# Changing a minibinder against a Nostoc HIT domain protein

The target is a HIT domain-containing protein from an unclassified Nostoc.

Target sequence: MTEQHEPCLICERVTLWKNGQNPYFIHEFEHSIFVIGDHQFHRGYSLILLKQHIRELHELPPVIQSALFQEVMLAGKAIVNAFNPWKMNYACYGNGEPHIHWHLFPRYESDPDRKANPWHHVSEFKHHLITSQTAHNLAHKVTEHLSLLITR

Starting binder: EDFVVDVNLSGVEFDFDFESDEDLSDEALASLSFEDIIILGDAVEAVMAAHPNAKRGTARFDFPEGYVEVEVTEDDGLISYQIIKLKKKKR

The two are predicted to dock like this:
Amino acid sequence: MTEQHEPCLICERVTLWKNGQNPYFIHEFEHSIFVIGDHQFHRGYSLILLKQHIRELHELPPVIQSALFQEVMLAGKAIVNAFNPWKMNYACYGNGEPHIHWHLFPRYESDPDRKANPWHHVSEFKHHLITSQTAHNLAHKVTEHLSLLITR
Amino acid sequence: EDFVVDVNLSGVEFDFDFESDEDLSDEALASLSFEDIIILGDAVEAVMAAHPNAKRGTARFDFPEGYVEVEVTEDDGLISYQIIKLKKKKR
Repeated sequence: MTEQHEPCLICERVTLWKNGQNPYFIHEFEHSIFVIGDHQFHRGYSLILLKQHIRELHELPPVIQSALFQEVMLAGKAIVNAFNPWKMNYACYGNGEPHIHWHLFPRYESDPDRKANPWHHVSEFKHHLITSQTAHNLAHKVTEHLSLLITR
Repeated sequence: EDFVVDVNLSGVEFDFDFESDEDLSDEALASLSFEDIIILGDAVEAVMAAHPNAKRGTARFDFPEGYVEVEVTEDDGLISYQIIKLKKKKR
């Protein structure tokens, strides 16, 4: 499958990772890459990005659907151990970027409108961008906890 | 507010691929590539390193074709910033 130069921000992030140039990178799973989010209104916000540009979860072979979901679950556990949130929110939409990706939002008791979904405050997200060094520090923290989960 | 600084980044390519001439527009924000966001993050980190006790400040980054103004905050070890202006340079 040849990846075309299309306006897909998810593909751009995957390409930067392949070139060693993605400062938000946490971990490579078999089917996805795990990255820290570029905005941190919800501290620890992360994403699971499918490596291939595929639009729909149901287009994946069932075995890959199951494997991808397990990758999301393992990423979520690492985030829980790193940030100790009140609850995790997991979402896979794709209206802005159709390329399959999961959002992993740690939620805290101190959150404004804690009981609303994380996009209740979407207008605030672009006001909470982080530096590459902050992203690296957050990603490193998650990687340490993920390594403990993977160790046998 | 702990600093207000202007930073010359005339040697750094940054894309100003939008039509709006407003101080900040949804069109301009939507035009930012992931590489542009990395450039801004690195620039903000450098400013904060130069002001190690600062909790809040404003920075203007001047690129060849335009400028970006940001408000920077540090809270509990997390440095974050908000774009407040994103504009093409006029000649």

All structures and outcomes here come from computer prediction, not measurement, and real binding may differ.

## Candidate 1

The starting binder, our first template, takes two changes: glutamate 65 to asparagine and leucine 78 to aspartate. Glu65 has no steady target contact, while Leu78 rests against the target's Arg43 and Thr134.

Predicted binding is about the same, so the template stays. Asp78 forms a salt bridge with Arg43, perhaps only offsetting the cost of desolvating a charge.

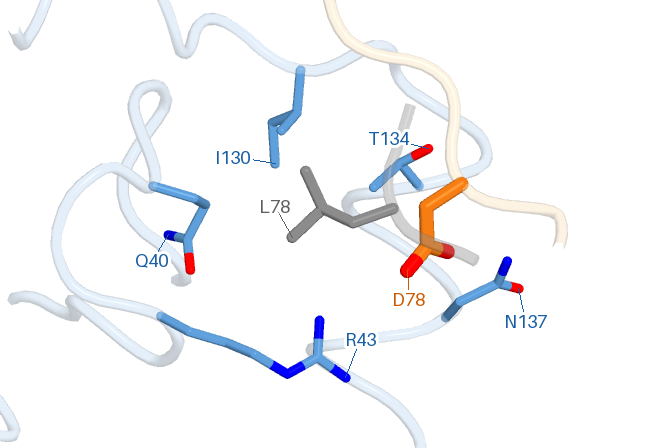
Leucine 78 to aspartate near Arg43 and Thr134, with the old side chain gray, the new one orange and target residues blue. Throughout, dashed lines are the polar contacts of just the one model drawn; only those that persist from model to model count as bonds in the text.

## Candidate 2

The changes are leucine 29 to phenylalanine and tyrosine 81 to phenylalanine. Leu29 touches the target's Lys126. Tyr81 lies against its Leu129 and Ile130, with a backbone-to-backbone hydrogen bond to Leu129.

Predicted binding is stronger, and this becomes the template. Phe29 also reaches Leu129, Phe81 keeps the tyrosine's contacts, and the binder's Asp23 gains a hydrogen bond to the target's His127. Added nonpolar contact may help, though the two changes are not separated here.

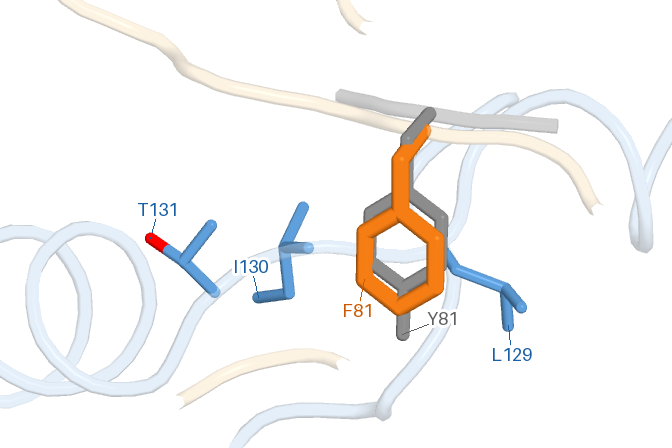
Tyrosine 81 to phenylalanine beside target residues Leu129, Ile130 and Thr131.

## Candidate 3

This candidate combines isoleucine 79 to valine with glutamine 82 to glutamate. Ile79 contacts the target's Thr131 and makes a backbone hydrogen bond to Thr134; Gln82 leans on its His127.

The pair is predicted to diminish binding and is dropped. Val79 keeps the same partners, and Glu82 adds a hydrogen bond to His127, while the binder's Asp23 stops packing there. Either change could be responsible.

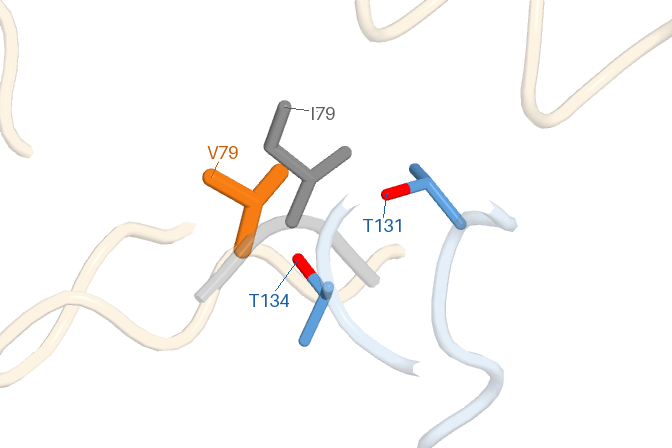
Isoleucine 79 to valine, with the target's Thr131 and Thr134.

## Candidate 4

Glutamine 82 to glutamate now comes alone, at the position touching the target's His127.

Again predicted binding is weaker, so Gln82 stays. The hydrogen bond to His127 reappears, and the contacts do not explain the loss. The added negative charge may cost more than that bond returns.

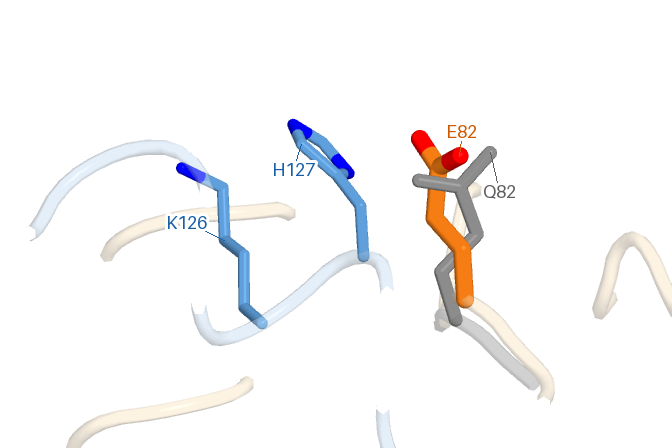
Glutamine 82 to glutamate near the target's Lys126 and His127.

## Candidate 5

Here the changes are leucine 24 to tyrosine and phenylalanine 34 to tryptophan. Leu24, in a loop, grazes the target's Lys126. Phe34, on the second helix, sits against its Arg13, Leu16 and Tyr24.

A large predicted loss leaves the template as it is. The binder's new Tyr24 settles on Lys126, but Trp34 retains only Arg13, and the binder's Asp23 leaves the target's His127. The indole may be too bulky, though both changes are suspect.

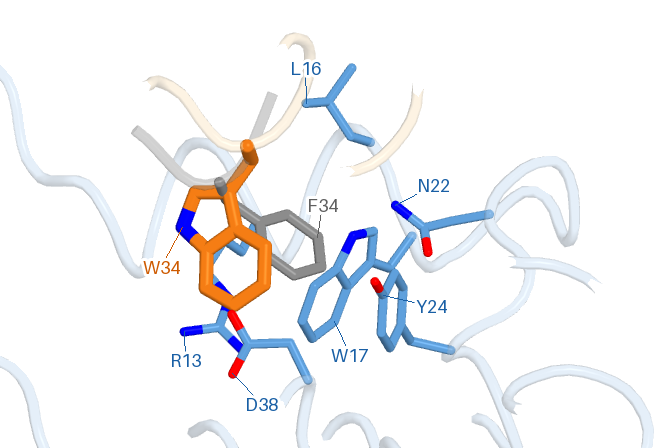
Phenylalanine 34 to tryptophan among target residues including Arg13, Leu16 and Tyr24.

## Candidate 6

The single change is phenylalanine 34 to tyrosine, adding a hydroxyl to the ring that meets the target's Arg13, Leu16 and Tyr24.

Predicted binding is much stronger, making this the template. Tyr34 now lies against the target's Leu9, Glu12, Arg13 and Asp38, with a backbone hydrogen bond to Glu12. The binder's Phe29 also gains the target's His39 and Phe125. A hydroxyl plausibly suits these charged surroundings and helps reseat the binder.

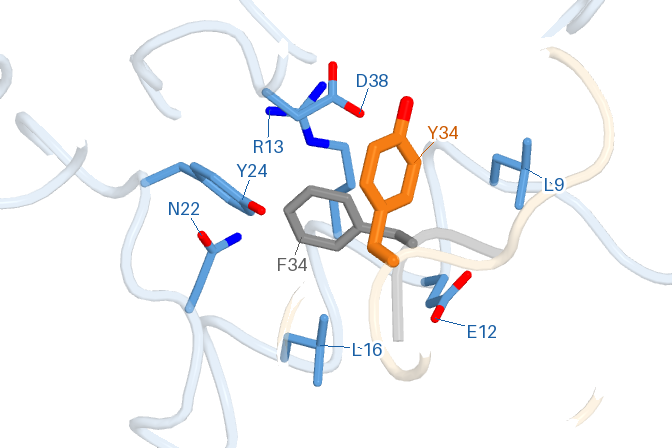
Phenylalanine 34 to tyrosine, with the target's Leu9, Glu12, Arg13 and Asp38.

## Candidate 7

Isoleucine 38 to leucine is paired with phenylalanine 81 to methionine. Ile38 rests on the target's Pro23 and Tyr24, and Phe81 covers its Leu129 through Thr131.

Predicted binding is far weaker, and neither change is kept. The binder cannot be placed reliably, so the new contacts are unknown. Reshaping two separate anchors may be too disruptive.

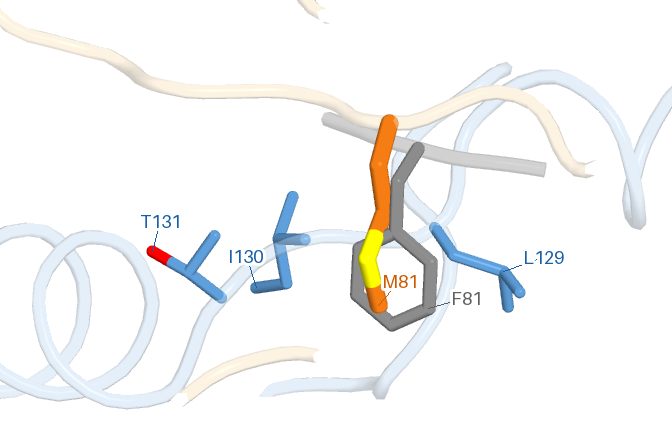
Phenylalanine 81 to methionine by the target's Leu129, Ile130 and Thr131.

## Candidate 8

The change is phenylalanine 29 to leucine, restoring the starting residue. The ring contacts the target's His39, Phe125, Lys126 and Leu129.

This is predicted to diminish binding sharply, so Phe29 remains. Leucine holds only Lys126, and the binder's Asp23 loses the target's His127. A broad aromatic side chain seems necessary to span this patch.

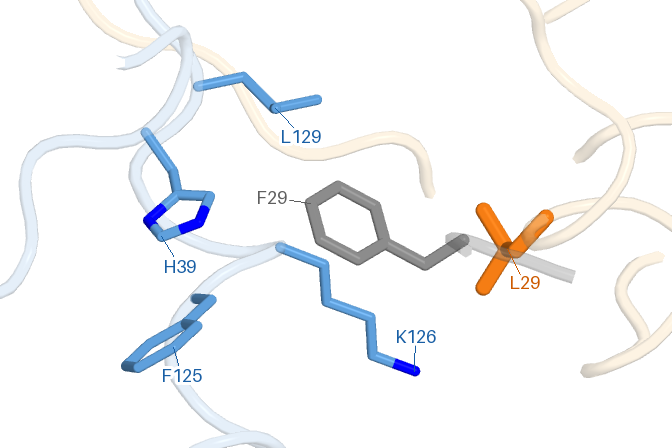
Phenylalanine 29 to leucine, with the target's His39, Phe125, Lys126 and Leu129.

## Candidate 9

Two acids are replaced: aspartate 26 to methionine and glutamate 35 to glutamine. Asp26 touches the target's Ser123 and forms a salt bridge with Lys126. Glu35 makes a backbone hydrogen bond to the target's Glu12, placing like charges close together.

Predicted binding barely moves, and the template stands. Met26 lies against Val122 and Lys126, while Gln35 keeps the backbone bond without the charge. New packing and relieved repulsion may balance the lost salt bridge.

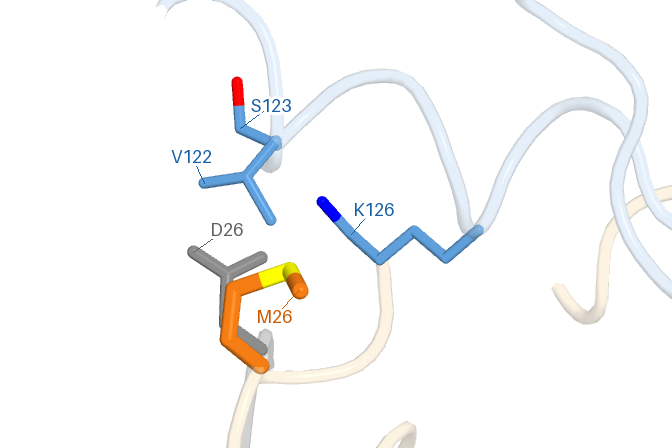
Aspartate 26 to methionine near the target's Val122, Ser123 and Lys126.

## Candidate 10

This candidate carries tyrosine 34 to isoleucine and phenylalanine 81 to methionine. Tyr34 meets the target's Leu9, Glu12, Arg13 and Asp38; Phe81 spans its Leu129 through Thr131.

The result is a large predicted loss, and both rings stay. Ile34 shifts to the target's Arg13, Leu16 and Tyr24, without the bond to Glu12. Met81 keeps only Leu129. Reduced coverage at either site could explain the decline.

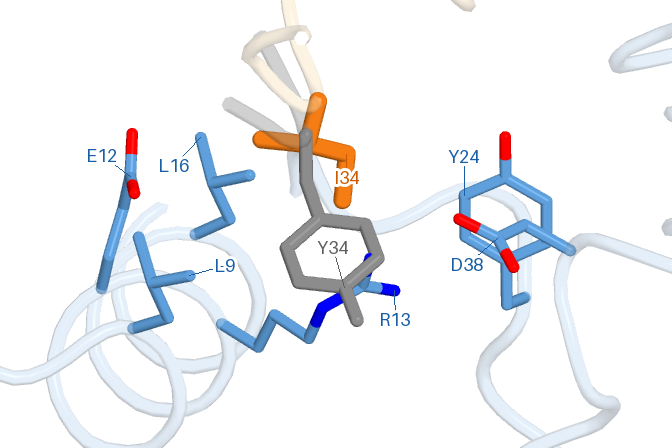
Tyrosine 34 to isoleucine amid the target's Leu9, Glu12, Arg13, Leu16, Tyr24 and Asp38.

## Candidate 11

Both changes fall on the fourth strand: isoleucine 79 to leucine and phenylalanine 81 to tryptophan. Ile79 engages the target's Thr131 and Thr134, and Phe81 its Leu129 through Thr131.

Predicted binding is much weaker, so the template holds. Leu79 keeps its partners. Trp81 hydrogen-bonds to the Ile130 backbone but gives up Thr131, and the binder's Asp23 and Phe29 lose the target's His127 and His39, respectively. The altered shapes may nudge the binder out of position.

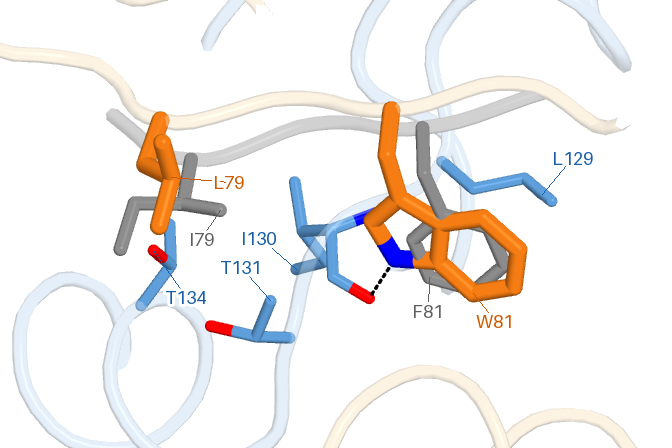
Phenylalanine 81 to tryptophan and isoleucine 79 to leucine, with the target's Leu129, Ile130, Thr131 and Thr134.

## Candidate 12

Isoleucine 38 to leucine is tried alone, where the binder meets the target's Pro23 and Tyr24.

The predicted loss is large, and Ile38 stays. Leucine touches the same residues, yet the binder's Phe29 loses the target's His39 and Phe125, and Tyr34 loses its bond to the target's Glu12. Side-chain branching here probably sets how the helix sits, which could also account for candidate 7.

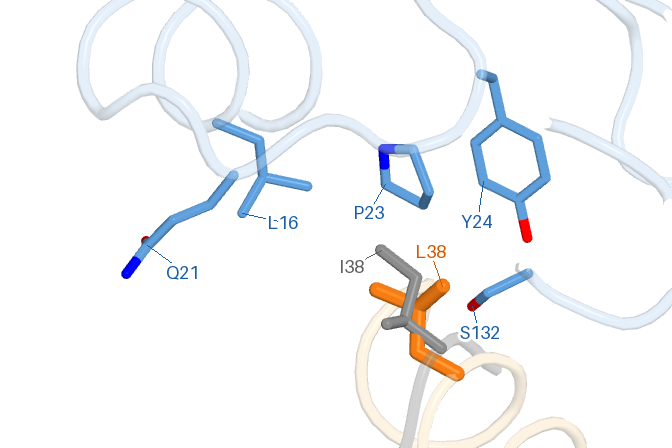
Isoleucine 38 to leucine near the target's Leu16, Pro23 and Tyr24.

## Candidate 13

The changes are tyrosine 34 to phenylalanine and valine 44 to isoleucine. Tyr34 sits by the target's Leu9, Glu12, Arg13 and Asp38, and Val44 touches its Thr131.

Together they are predicted to diminish binding greatly, and are set aside. Ile44 still meets Thr131, while Phe34 slides toward the target's Leu16, Asn22 and Tyr24, losing the Glu12 bond. Given candidate 6, the missing hydroxyl is the likelier cause.

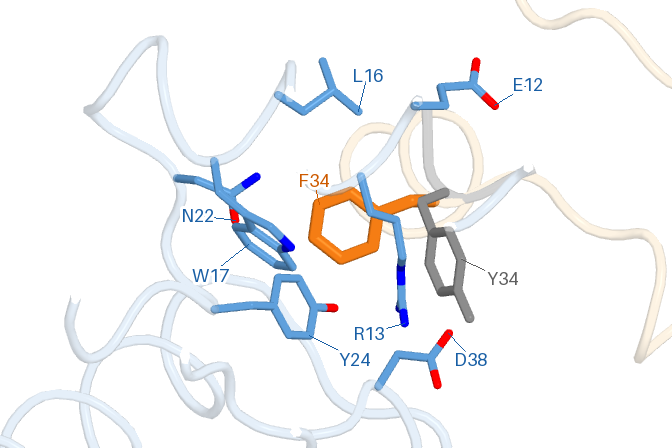
Tyrosine 34 to phenylalanine among target residues including Glu12, Arg13, Leu16 and Tyr24.

## Candidate 14

This one joins glutamate 35 to tyrosine with leucine 78 to phenylalanine. Glu35 has a backbone bond to the target's like-charged Glu12, and Leu78 now touches only its Thr134.

The pair is predicted to boost binding and becomes the template. Tyr35 lies over the target's Glu12 and Leu16, while Phe78 reaches its Gln40, Arg43, Ile130, Thr134 and Leu138. Both rings probably bury more surface, but their separate shares are unknown.

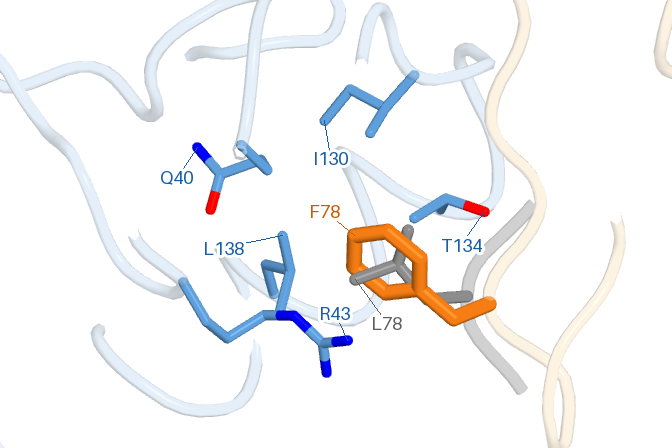
Leucine 78 to phenylalanine, with the target's Gln40, Arg43, Ile130, Thr134 and Leu138.

## Candidate 15

Phenylalanine 81 to tryptophan comes alone, on the ring covering the target's Leu129 through Thr131.

Predicted binding is weaker, so Phe81 is retained. Tryptophan again bonds to the Ile130 backbone and loses Thr131, while the binder's Phe29 leaves the target's Phe125. Fit appears to matter more than the extra hydrogen bond.

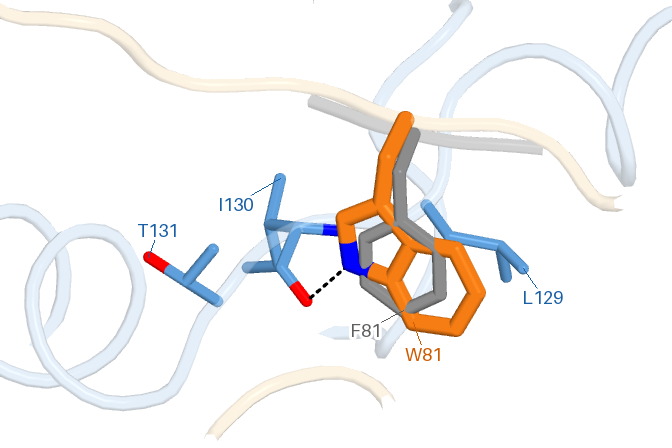
Phenylalanine 81 to tryptophan beside the target's Leu129, Ile130 and Thr131.

## Candidate 16

Phenylalanine 29 to glutamate accompanies tyrosine 35 to phenylalanine. Phe29 spans the target's His39, Phe125, Lys126 and Leu129; Tyr35 covers its Glu12 and Leu16.

A large predicted loss keeps the template in place. Glu29 forms a salt bridge with Lys126 but abandons the other partners, and Phe35 retains only Leu16. Candidate 8 suggests that losing the ring at position 29 does much of the harm.

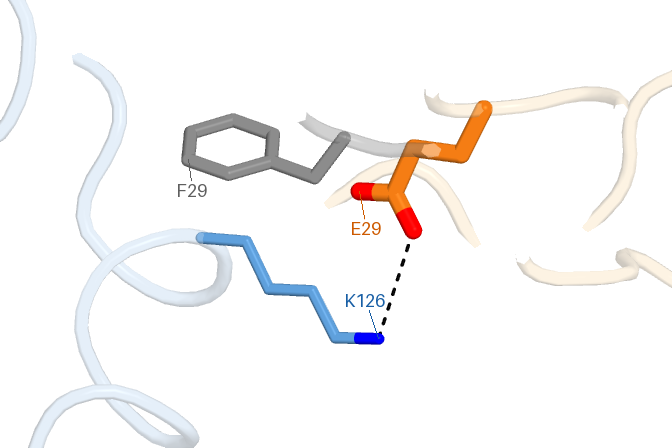
Phenylalanine 29 to glutamate near the target's Lys126, with the old binder overlaid on the new pose.

## Candidate 17

The change is isoleucine 79 to glutamate, at the residue that contacts the target's Thr131 and makes a backbone bond to Thr134.

Predicted binding is essentially unchanged, and Ile79 stays. Glu79 hydrogen-bonds to Thr131, while the binder's Glu45 switches from that threonine to the backbone of the target's Gln133. The exchange seems to be an even one.

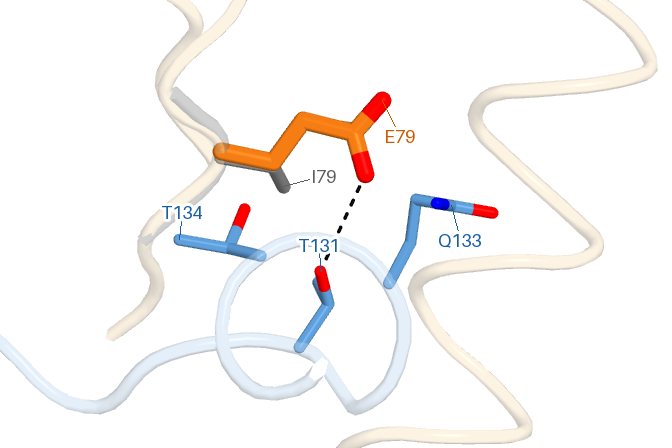
Isoleucine 79 to glutamate, with the target's Thr131, Gln133 and Thr134.

## Candidate 18

The change is glycine 77 to serine, in a loop that only brushes the target's Thr134.

Predicted binding holds level, leaving the template unaltered. Serine is just as peripheral, which probably explains the lack of effect.

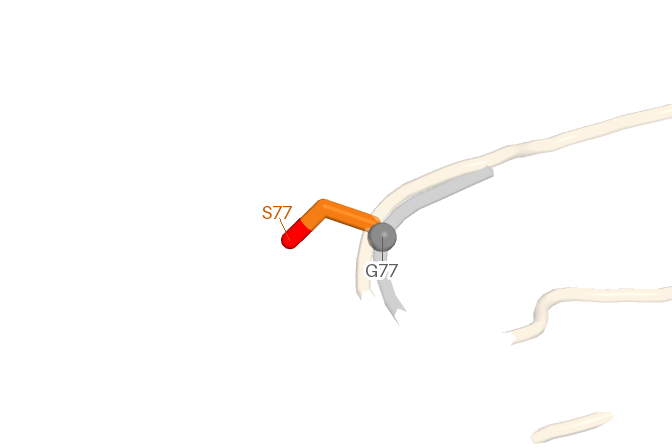
Glycine 77 to serine, with no target residue near enough to be drawn.

## What the target favors

The best design is candidate 14, with a confidently modelled interface and much stronger predicted binding than the start. It carries Phe29, Tyr34, Tyr35, Phe78 and Phe81.

Final binder: EDFVVDVNLSGVEFDFDFESDEDLSDEAFASLSYYDIIILGDAVEAVMAAHPNAKRGTARFDFPEGYVEVEVTEDDGFISFQIIKLKKKKR

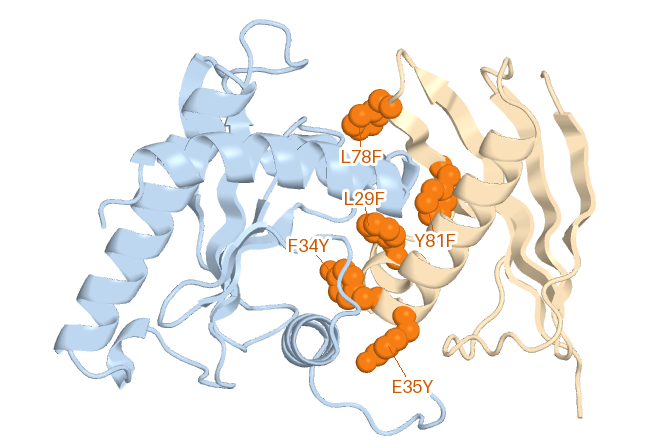
The whole final complex, target pale blue and binder pale orange, with side chains that differ from the start as orange spheres.

The predictions favor closely fitted aromatic side chains. The clearest cases are phenylalanine at binder position 29, across the target's His39, Phe125, Lys126 and Leu129, and tyrosine at 34, beside its Glu12, Arg13 and Asp38. Position 38 prefers isoleucine against the target's Pro23 and Tyr24. Position 81 favors phenylalanine over tryptophan, and its backbone pairs with the target's Leu129. Tyr35 and Phe78 extend the interface, with evidence only as a pair.

The predictions argue against leucine at binder positions 29 or 38, removing the hydroxyl at 34, and glutamate at 82. Positions 26, 65, 77 and 79 look more tolerant. New salt bridges and side-chain hydrogen bonds do not reliably bring a predicted gain, especially when packing is given up for them.